Mutating a minibinder against a nuclear transport factor 2 family protein

The binder covers a sheet of strands and neighbouring loops on its target, a nuclear transport factor 2 family protein. This surface mixes aliphatic and aromatic side chains with scattered charges.

Target sequence: MTKAEAYVDAWRLGYKGDFFLVDQIYHVDYKSFDYRTGIEANLEDDKVITSTLNAVMTIGHFQIIYESEEFLCIECFVKRNYTEISGSEPDYAVRITAVHYQDGKIIAQKTSTNPLDFDPSEYFEWNWEDYE

Starting binder, 94 residues: MARLLRVEFVLTLPGEDGATKTISIVLSQPYRDEEEKEEALQILEEMILFIYAELAAHYGYDDDDATLTAKIIKDLDPDDADRLRGSATIEEEN

In silico complex, binder last:
Amino acid sequence: MTKAEAYVDAWRLGYKGDFFLVDQIYHVDYKSFDYRTGIEANLEDDKVITSTLNAVMTIGHFQIIYESEEFLCIECFVKRNYTEISGSEPDYAVRITAVHYQDGKIIAQKTSTNPLDFDPSEYFEWNWEDYE
Amino acid sequence: MARLLRVEFVLTLPGEDGATKTISIVLSQPYRDEEEKEEALQILEEMILFIYAELAAHYGYDDDDATLTAKIIKDLDPDDADRLRGSATIEEEN
Repeated sequence: MTKAEAYVDAWRLGYKGDFFLVDQIYHVDYKSFDYRTGIEANLEDDKVITSTLNAVMTIGHFQIIYESEEFLCIECFVKRNYTEISGSEPDYAVRITAVHYQDGKIIAQKTSTNPLDFDPSEYFEWNWEDYE
Repeated sequence: MARLLRVEFVLTLPGEDGATKTISIVLSQPYRDEEEKEEALQILEEMILFIYAELAAHYGYDDDDATLTAKIIKDLDPDDADRLRGSATIEEEN
């Protein structure tokens, strides 16, 4: 199993509320950043944010951009389905996630998100249903 | 019908023992019309600059030690390819 597969498998479950795999891949010293408050956060804060989303998040097709012993860079497409607005259309984006490892566990990560105003699966040979 | 801006970015870094390390990154961005083509180019620029910055930080190299070039694969004219190459802050050195 590649680092990319482990990361995506973990967060596909995490977005469904199951953080068992997420808990296995992160370094105890992992730090994140809460852009809303401008202060340092941690994995538990990231889980709370994920669990309180007003939507169902799906990680679609992904591609390994670069992978080494201590670094992973992936591109993925994501879809957000809003659960409280009947008939609303999903939001789509493409993400690049850079992940840094220490002792085989994630110590830091950053994500670049680019919103898309169309469904990217219409231009590729994969379907969202395969990842839901 | 699929319309893709598909670009190969080649990053050349200092390697071990004076050798060079080459990393090939292929990014694609779909578009439907000419307005979306401009947005797709902007997204490609943002993605490659982000990837470059993270790789530079990971390997500990600076702007003088690496080069980034773009190679047109599909549906990108020479001016668009030059624009993407110009977005890199690394000097070309060969």

All structures and outcomes here are computed predictions, untested by experiment. Each design is compared with its parent, the best so far. Mutated residues are the binder's, and the partners they touch are the target's.

1. Problem: Leu4, in strand 1, rests on target Phe124, and Glu36, in helix 1, lies near Asp117. Do Leu4→Ile and Glu36→Gln reduce binding? Solution: No, predicted binding increases, and this becomes the parent. Ile4 keeps Phe124, while Gln36 grazes Asp117. Removing repulsion between acids may help, though neither mutation is tested alone.

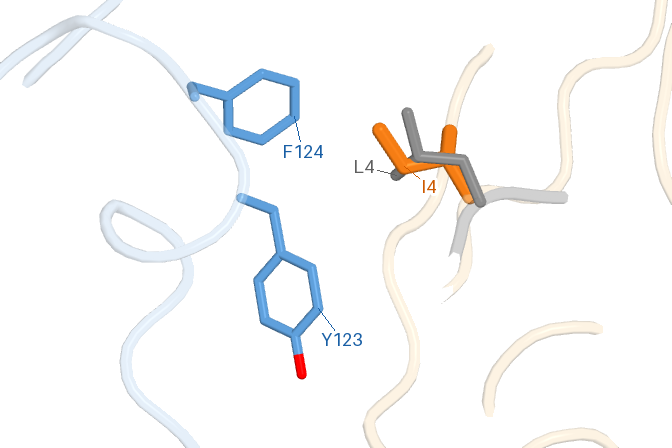
Leu4→Ile beside Tyr123 and Phe124, with the old side chain gray, the new orange and target residues blue. Throughout, dashed lines are the polar contacts of just the one model drawn; the text counts only contacts that most of the models share.

2. Problem: In helix 1, Phe50 covers target Ile96, Ala98 and Lys110 through Ser112, and Tyr59 hydrogen-bonds to Tyr66. Do Phe50→Ile and Tyr59→Phe leave binding intact? Solution: Yes, predicted binding is essentially untouched, and the parent stays. Ile50 meets Tyr35 instead, and Phe59 touches Tyr66 without the bond. New hydrogen bonds elsewhere may compensate.

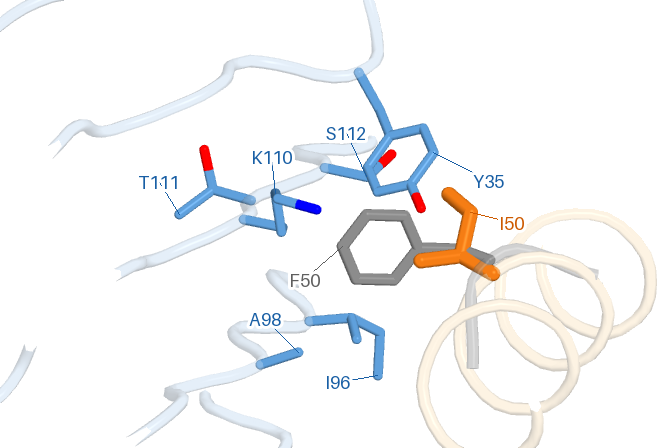
Phe50→Ile among target Tyr35, Ile96 and Lys110.

3. Problem: Pro30, in strand 2, touches target Phe77, Phe118, Tyr123 and Phe124. Helix residues Met47 and Phe50 share Ile96, while Glu93, in strand 4, lacks steady contact. Are Pro30→Ala, Met47→Gln, Phe50→Val and Glu93→Val harmful or helpful? Solution: Helpful in the prediction, and all carry forward. Ala30 keeps those aromatics except Phe77, Gln47 keeps Ile96, Val50 meets Tyr35 and Ser112, and Val93 stays unengaged. Less bulk may seat the binder better.

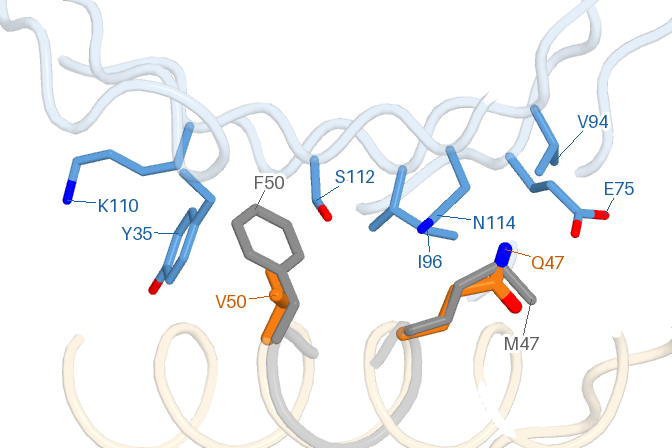
Phe50→Val and Met47→Gln near target Tyr35, Ile96 and Ser112.

4. Problem: Ala30 faces the target's aromatic patch, and Gln47 touches Ile96. Do Ala30→Leu and Gln47→Met make a stronger binder or a weaker one? Solution: A weaker one, as modelled. Leu30 keeps the patch and Met47 adds Glu75 and Val94, but binder Ile25 and Leu27 lose contacts. Leucine's bulk may displace their strand.

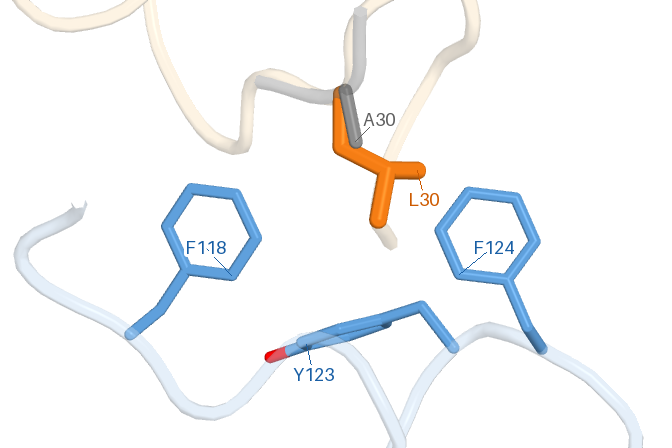
Ala30→Leu against target Phe118, Tyr123 and Phe124.

5. Problem: Ala30 faces the same patch, and Ile51, in helix 1, touches target Cys73 and Ile96. Do Ala30→Val and Ile51→Leu reduce binding? Solution: No, predicted binding holds, and the parent stays. Both keep their partners, and Leu51 adds Ile65, suggesting room for modest hydrophobic changes.

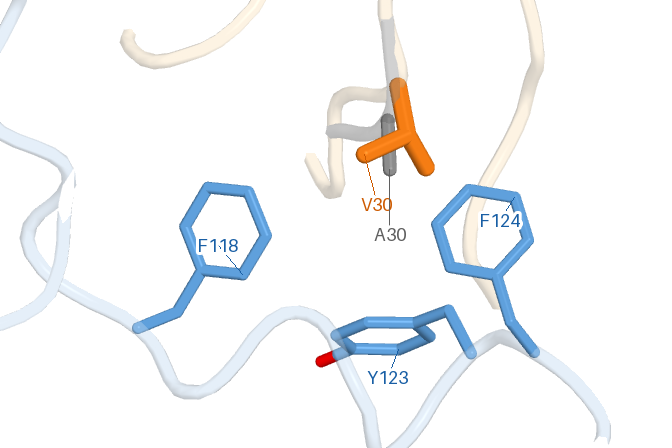
Ala30→Val against target Phe118, Tyr123 and Phe124.

6. Problem: Glu54, in helix 1, forms a salt bridge with target Lys110 and hydrogen bonds with Tyr35 and His100. Tyr59 bonds to Tyr66. Do Glu54→Asp and Tyr59→Phe leave binding intact? Solution: No, predicted binding is severely impaired, with no reliable placement. Since design 2 tolerates Phe59, the likelier cause is aspartate's shorter reach.

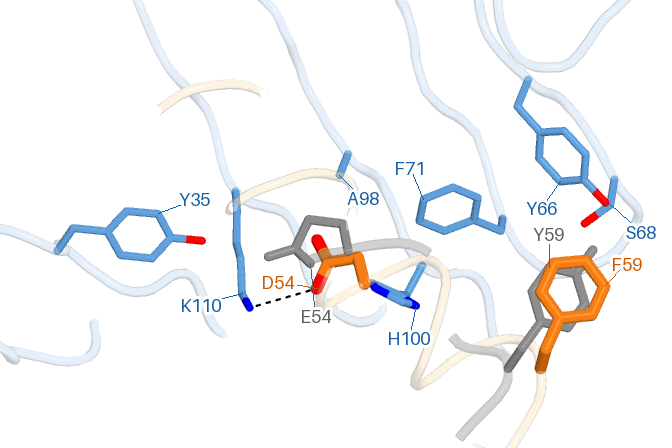
Glu54→Asp and Tyr59→Phe with target Tyr35, Tyr66, His100 and Lys110.

7. Problem: In strand 2, Ile23 leans on target Tyr66 and Ala30 on the aromatic patch. Are Ile23→Ala and Ala30→Val harmful or helpful? Solution: Harmful to the modelled complex. Both keep their partners, but binder Ile25 loses Tyr66. Design 5 tolerates Val30, so suspicion falls on alanine's thinner packing.

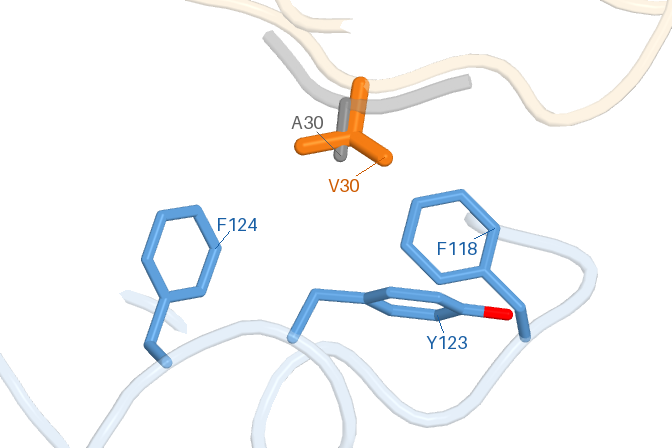
Ala30→Val beside target Phe118, Tyr123 and Phe124.

8. Problem: In helix 1, Ile43 touches target Asn114, and Gln47 touches Ile96. Do Ile43→Tyr and Gln47→Leu strengthen or weaken the binder? Solution: It is predicted to be far weaker, and its position becomes uncertain. Tyrosine may be too large, or glutamine's polar tip may matter.

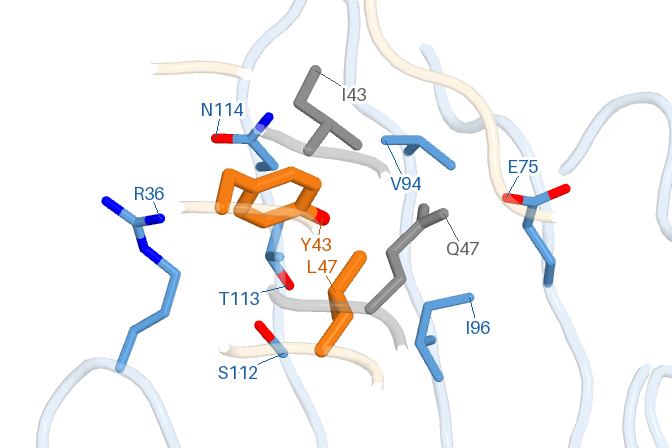
Ile43→Tyr and Gln47→Leu near target Ile96 and Asn114.

9. Problem: Leu55, in helix 1, contacts target Tyr66 and Phe71, while loop residues Arg85 and Gly86 lack steady partners. Do Leu55→Phe, Arg85→Lys and Gly86→Pro reduce binding? Solution: No, predicted binding increases, giving a new parent. Phe55 keeps both rings, Lys85 grazes Gln63, and Pro86 settles against Gln63 and Ile65. Binder Leu84 gains a backbone hydrogen bond to Gln63. Aromatic packing and a stiffer loop may both contribute.

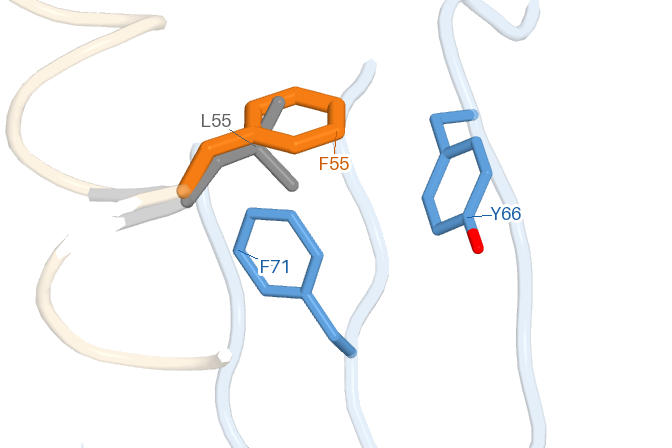
Leu55→Phe beside target Tyr66 and Phe71.

10. Problem: Glu39, in helix 1, sits near target Asp117. Nearby Lys37 and strand 3's Thr69 lack steady contacts. Do Lys37→Arg, Glu39→Leu and Thr69→Glu leave binding intact? Solution: No, computed binding falls sharply. Leu39 grazes Asp117, and the others remain unengaged. Binder Arg32 loses its salt bridge to Asp117, which may outweigh any relief of repulsion.

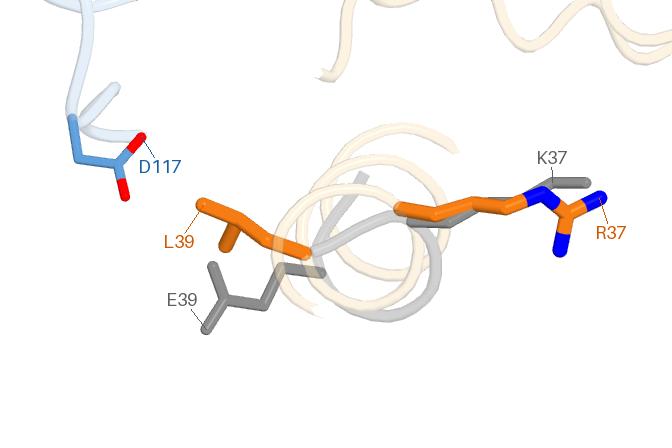
Glu39→Leu and Lys37→Arg with target Asp117.

11. Problem: Leu27 (strand 2) grazes target Ile65, and Ala57 (helix 1) grazes His100. Leu84 holds Gln63 and Phe124, and Ile90 (strand 4) touches Tyr66. Are Leu27→Ile, Ala57→Ile, Leu84→Met and Ile90→Met harmful or helpful? Solution: Very harmful, by prediction. Ile57 presses on His100, but Ile27 and Met84 make only glancing contacts, and Met90 leaves Tyr66. The losses at 84 and 90 plausibly dominate.

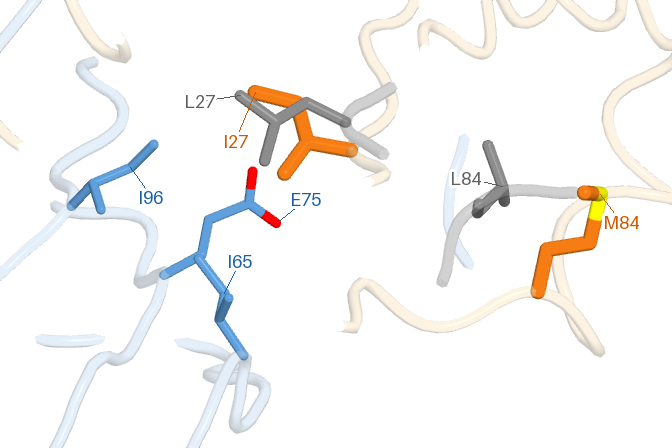
Leu84→Met and Leu27→Ile with target Ile65, Glu75 and Ile96, the old binder overlaid on the new pose.

12. Problem: Loop residue Arg3 grazes target Tyr123, Ile43 touches Asn114, and Gln47 touches Ile96. Ala88, in strand 4, pairs backbones with Ile65. Do Arg3→Trp, Ile43→Leu, Gln47→Ser and Ala88→Arg make a stronger binder or a weaker one? Solution: A far weaker one is predicted, in a shifted pose. Ser47's backbone bonds to Ser112, but Trp3 disengages, Leu43 only skims Asn114, and Arg88 merely brushes Gln63. Losing the strand pairing may be costly.

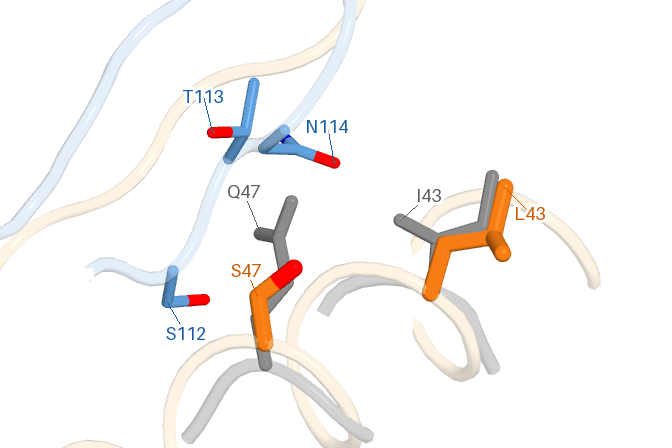
Gln47→Ser and Ile43→Leu near target Ser112 and Asn114, the old binder overlaid on the new pose.

13. Problem: Ile43 touches target Asn114, to which helix neighbour Glu46 hydrogen-bonds. Val50 meets Tyr35 and Ser112, and Pro86 meets Gln63 and Ile65. Do Ile43→Val, Glu46→Gln, Val50→Leu and Pro86→Ile reduce binding? Solution: Yes, predicted binding drops steeply. No dependable arrangement emerges, so contacts cannot identify the cause.

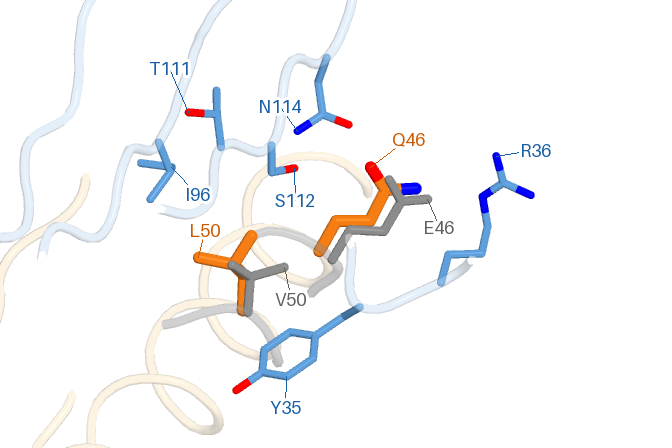
Val50→Leu and Glu46→Gln near target Tyr35, Ser112 and Asn114.

14. Problem: Loop residue Arg32 pairs with target Asp117 and touches Phe118, while Ile51 contacts Cys73 and Ile96. Ala57 grazes His100, and Lys85 grazes Gln63. Do Arg32→Lys, Ile51→Val, Ala57→Leu and Lys85→Arg leave binding intact? Solution: No, modelled binding suffers greatly. Lys32 trades its partners for Tyr123, Val51 scarcely reaches its own, Leu57 rests on His100, and Arg85 still grazes Gln63. The lost salt bridge and looser packing probably contribute.

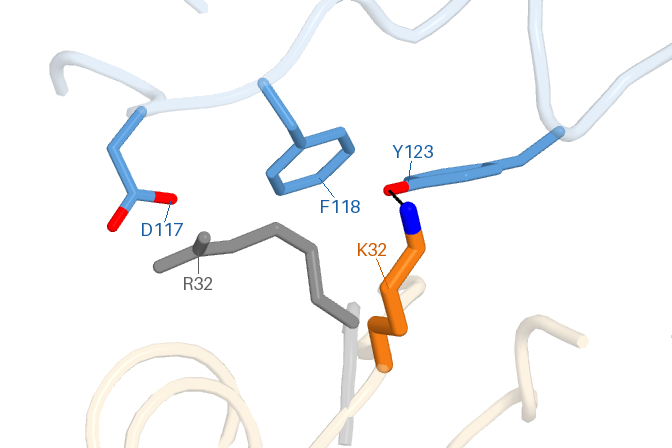
Arg32→Lys beside target Asp117, Phe118 and Tyr123.

15. Problem: Ile25, in strand 2, skims target Ile65, and Ile90 touches Tyr66. Are Ile25→Leu and Ile90→Val harmful or helpful? Solution: Harmful to predicted binding. Both contacts persist, but binder Tyr59 loses its hydrogen bond to Tyr66, perhaps through altered packing around that ring.

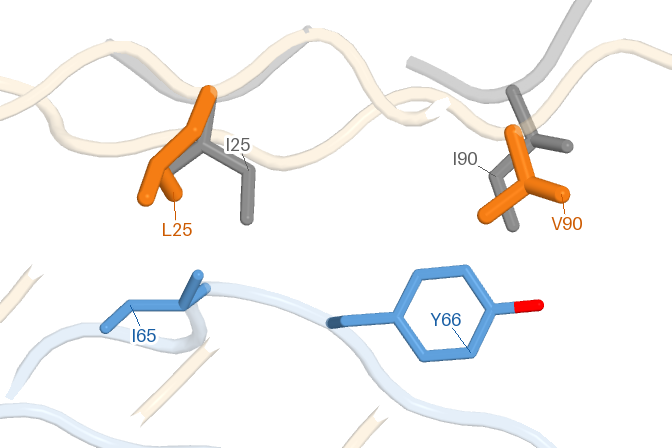
Ile90→Val and Ile25→Leu beside target Ile65 and Tyr66.

16. Problem: Ile51 touches target Cys73 and Ile96, Glu54 pairs with Lys110, and Tyr59 bonds to Tyr66. Do Ile51→Leu, Glu54→Lys and Tyr59→Trp strengthen or weaken the binder? Solution: It is predicted to be much weaker and cannot be placed reliably. Lys54 probably repels Lys110, although tryptophan's bulk could also interfere.

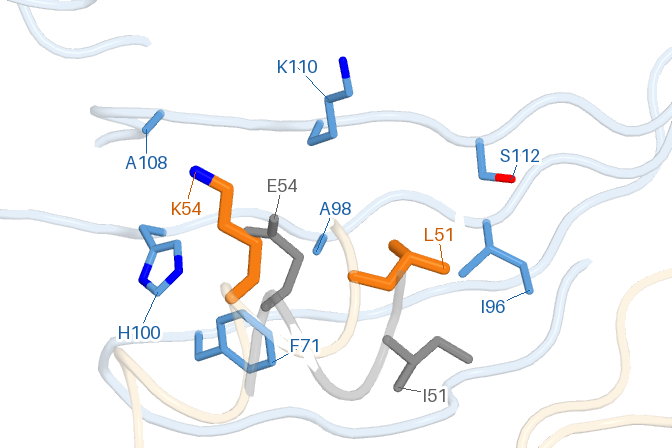
Glu54→Lys and Ile51→Leu near target Ile96, His100 and Lys110.

17. Problem: Ile25 skims target Ile65, and its neighbour Val26 has no steady partner. Do Ile25→Leu and Val26→His reduce binding? Solution: Yes, predicted binding declines. Their own contacts are unchanged, but binder Tyr59 and Leu84 lose hydrogen bonds. Leu25, shared with design 15, is a suspect, though local contacts do not explain why.

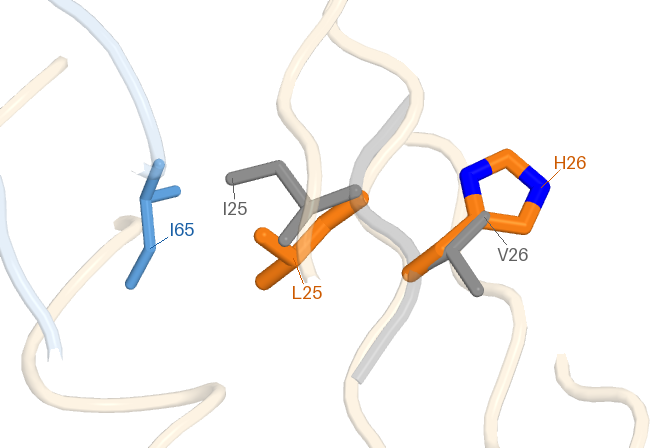
Ile25→Leu and Val26→His near target Ile65.

Design 9 is the best overall and is predicted to bind far better than the start. It carries Leu4→Ile, Pro30→Ala, Glu36→Gln, Met47→Gln, Phe50→Val, Leu55→Phe, Arg85→Lys, Gly86→Pro and Glu93→Val.

Its sequence: MARILRVEFVLTLPGEDGATKTISIVLSQAYRDEEQKEEALQILEEQILVIYAEFAAHYGYDDDDATLTAKIIKDLDPDDADRLKPSATIEEVN

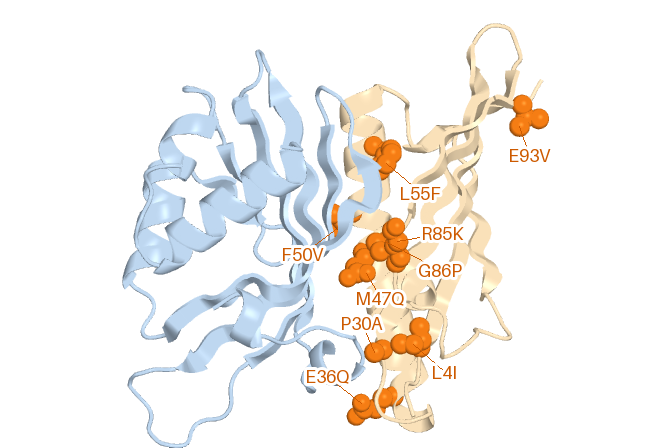
The final complex, target pale blue and binder pale orange, with side chains that differ from the start as orange spheres.

The predictions favor a binder helix anchored by Glu54, an acid long enough to reach target Tyr35, His100 and Lys110. Around it they favor hydrophobic Ile43, Val50 and Ile51, polar Gln47, and aromatic Phe55 and Tyr59 beside target Tyr66. Elsewhere they favor a small residue at binder position 30 against the aromatic patch, Arg32 opposite target Asp117, and a neutral residue at 36. Binder Leu84, Pro86, Ala88 and Ile90 secure the target strand from Gln63 to Tyr66.

Because mutations come in groups, individual preferences remain inferences. The predictions argue against shortening Glu54 or reversing its charge, placing large side chains at binder positions 30, 43 or 88, and loosening the packing around target Tyr66.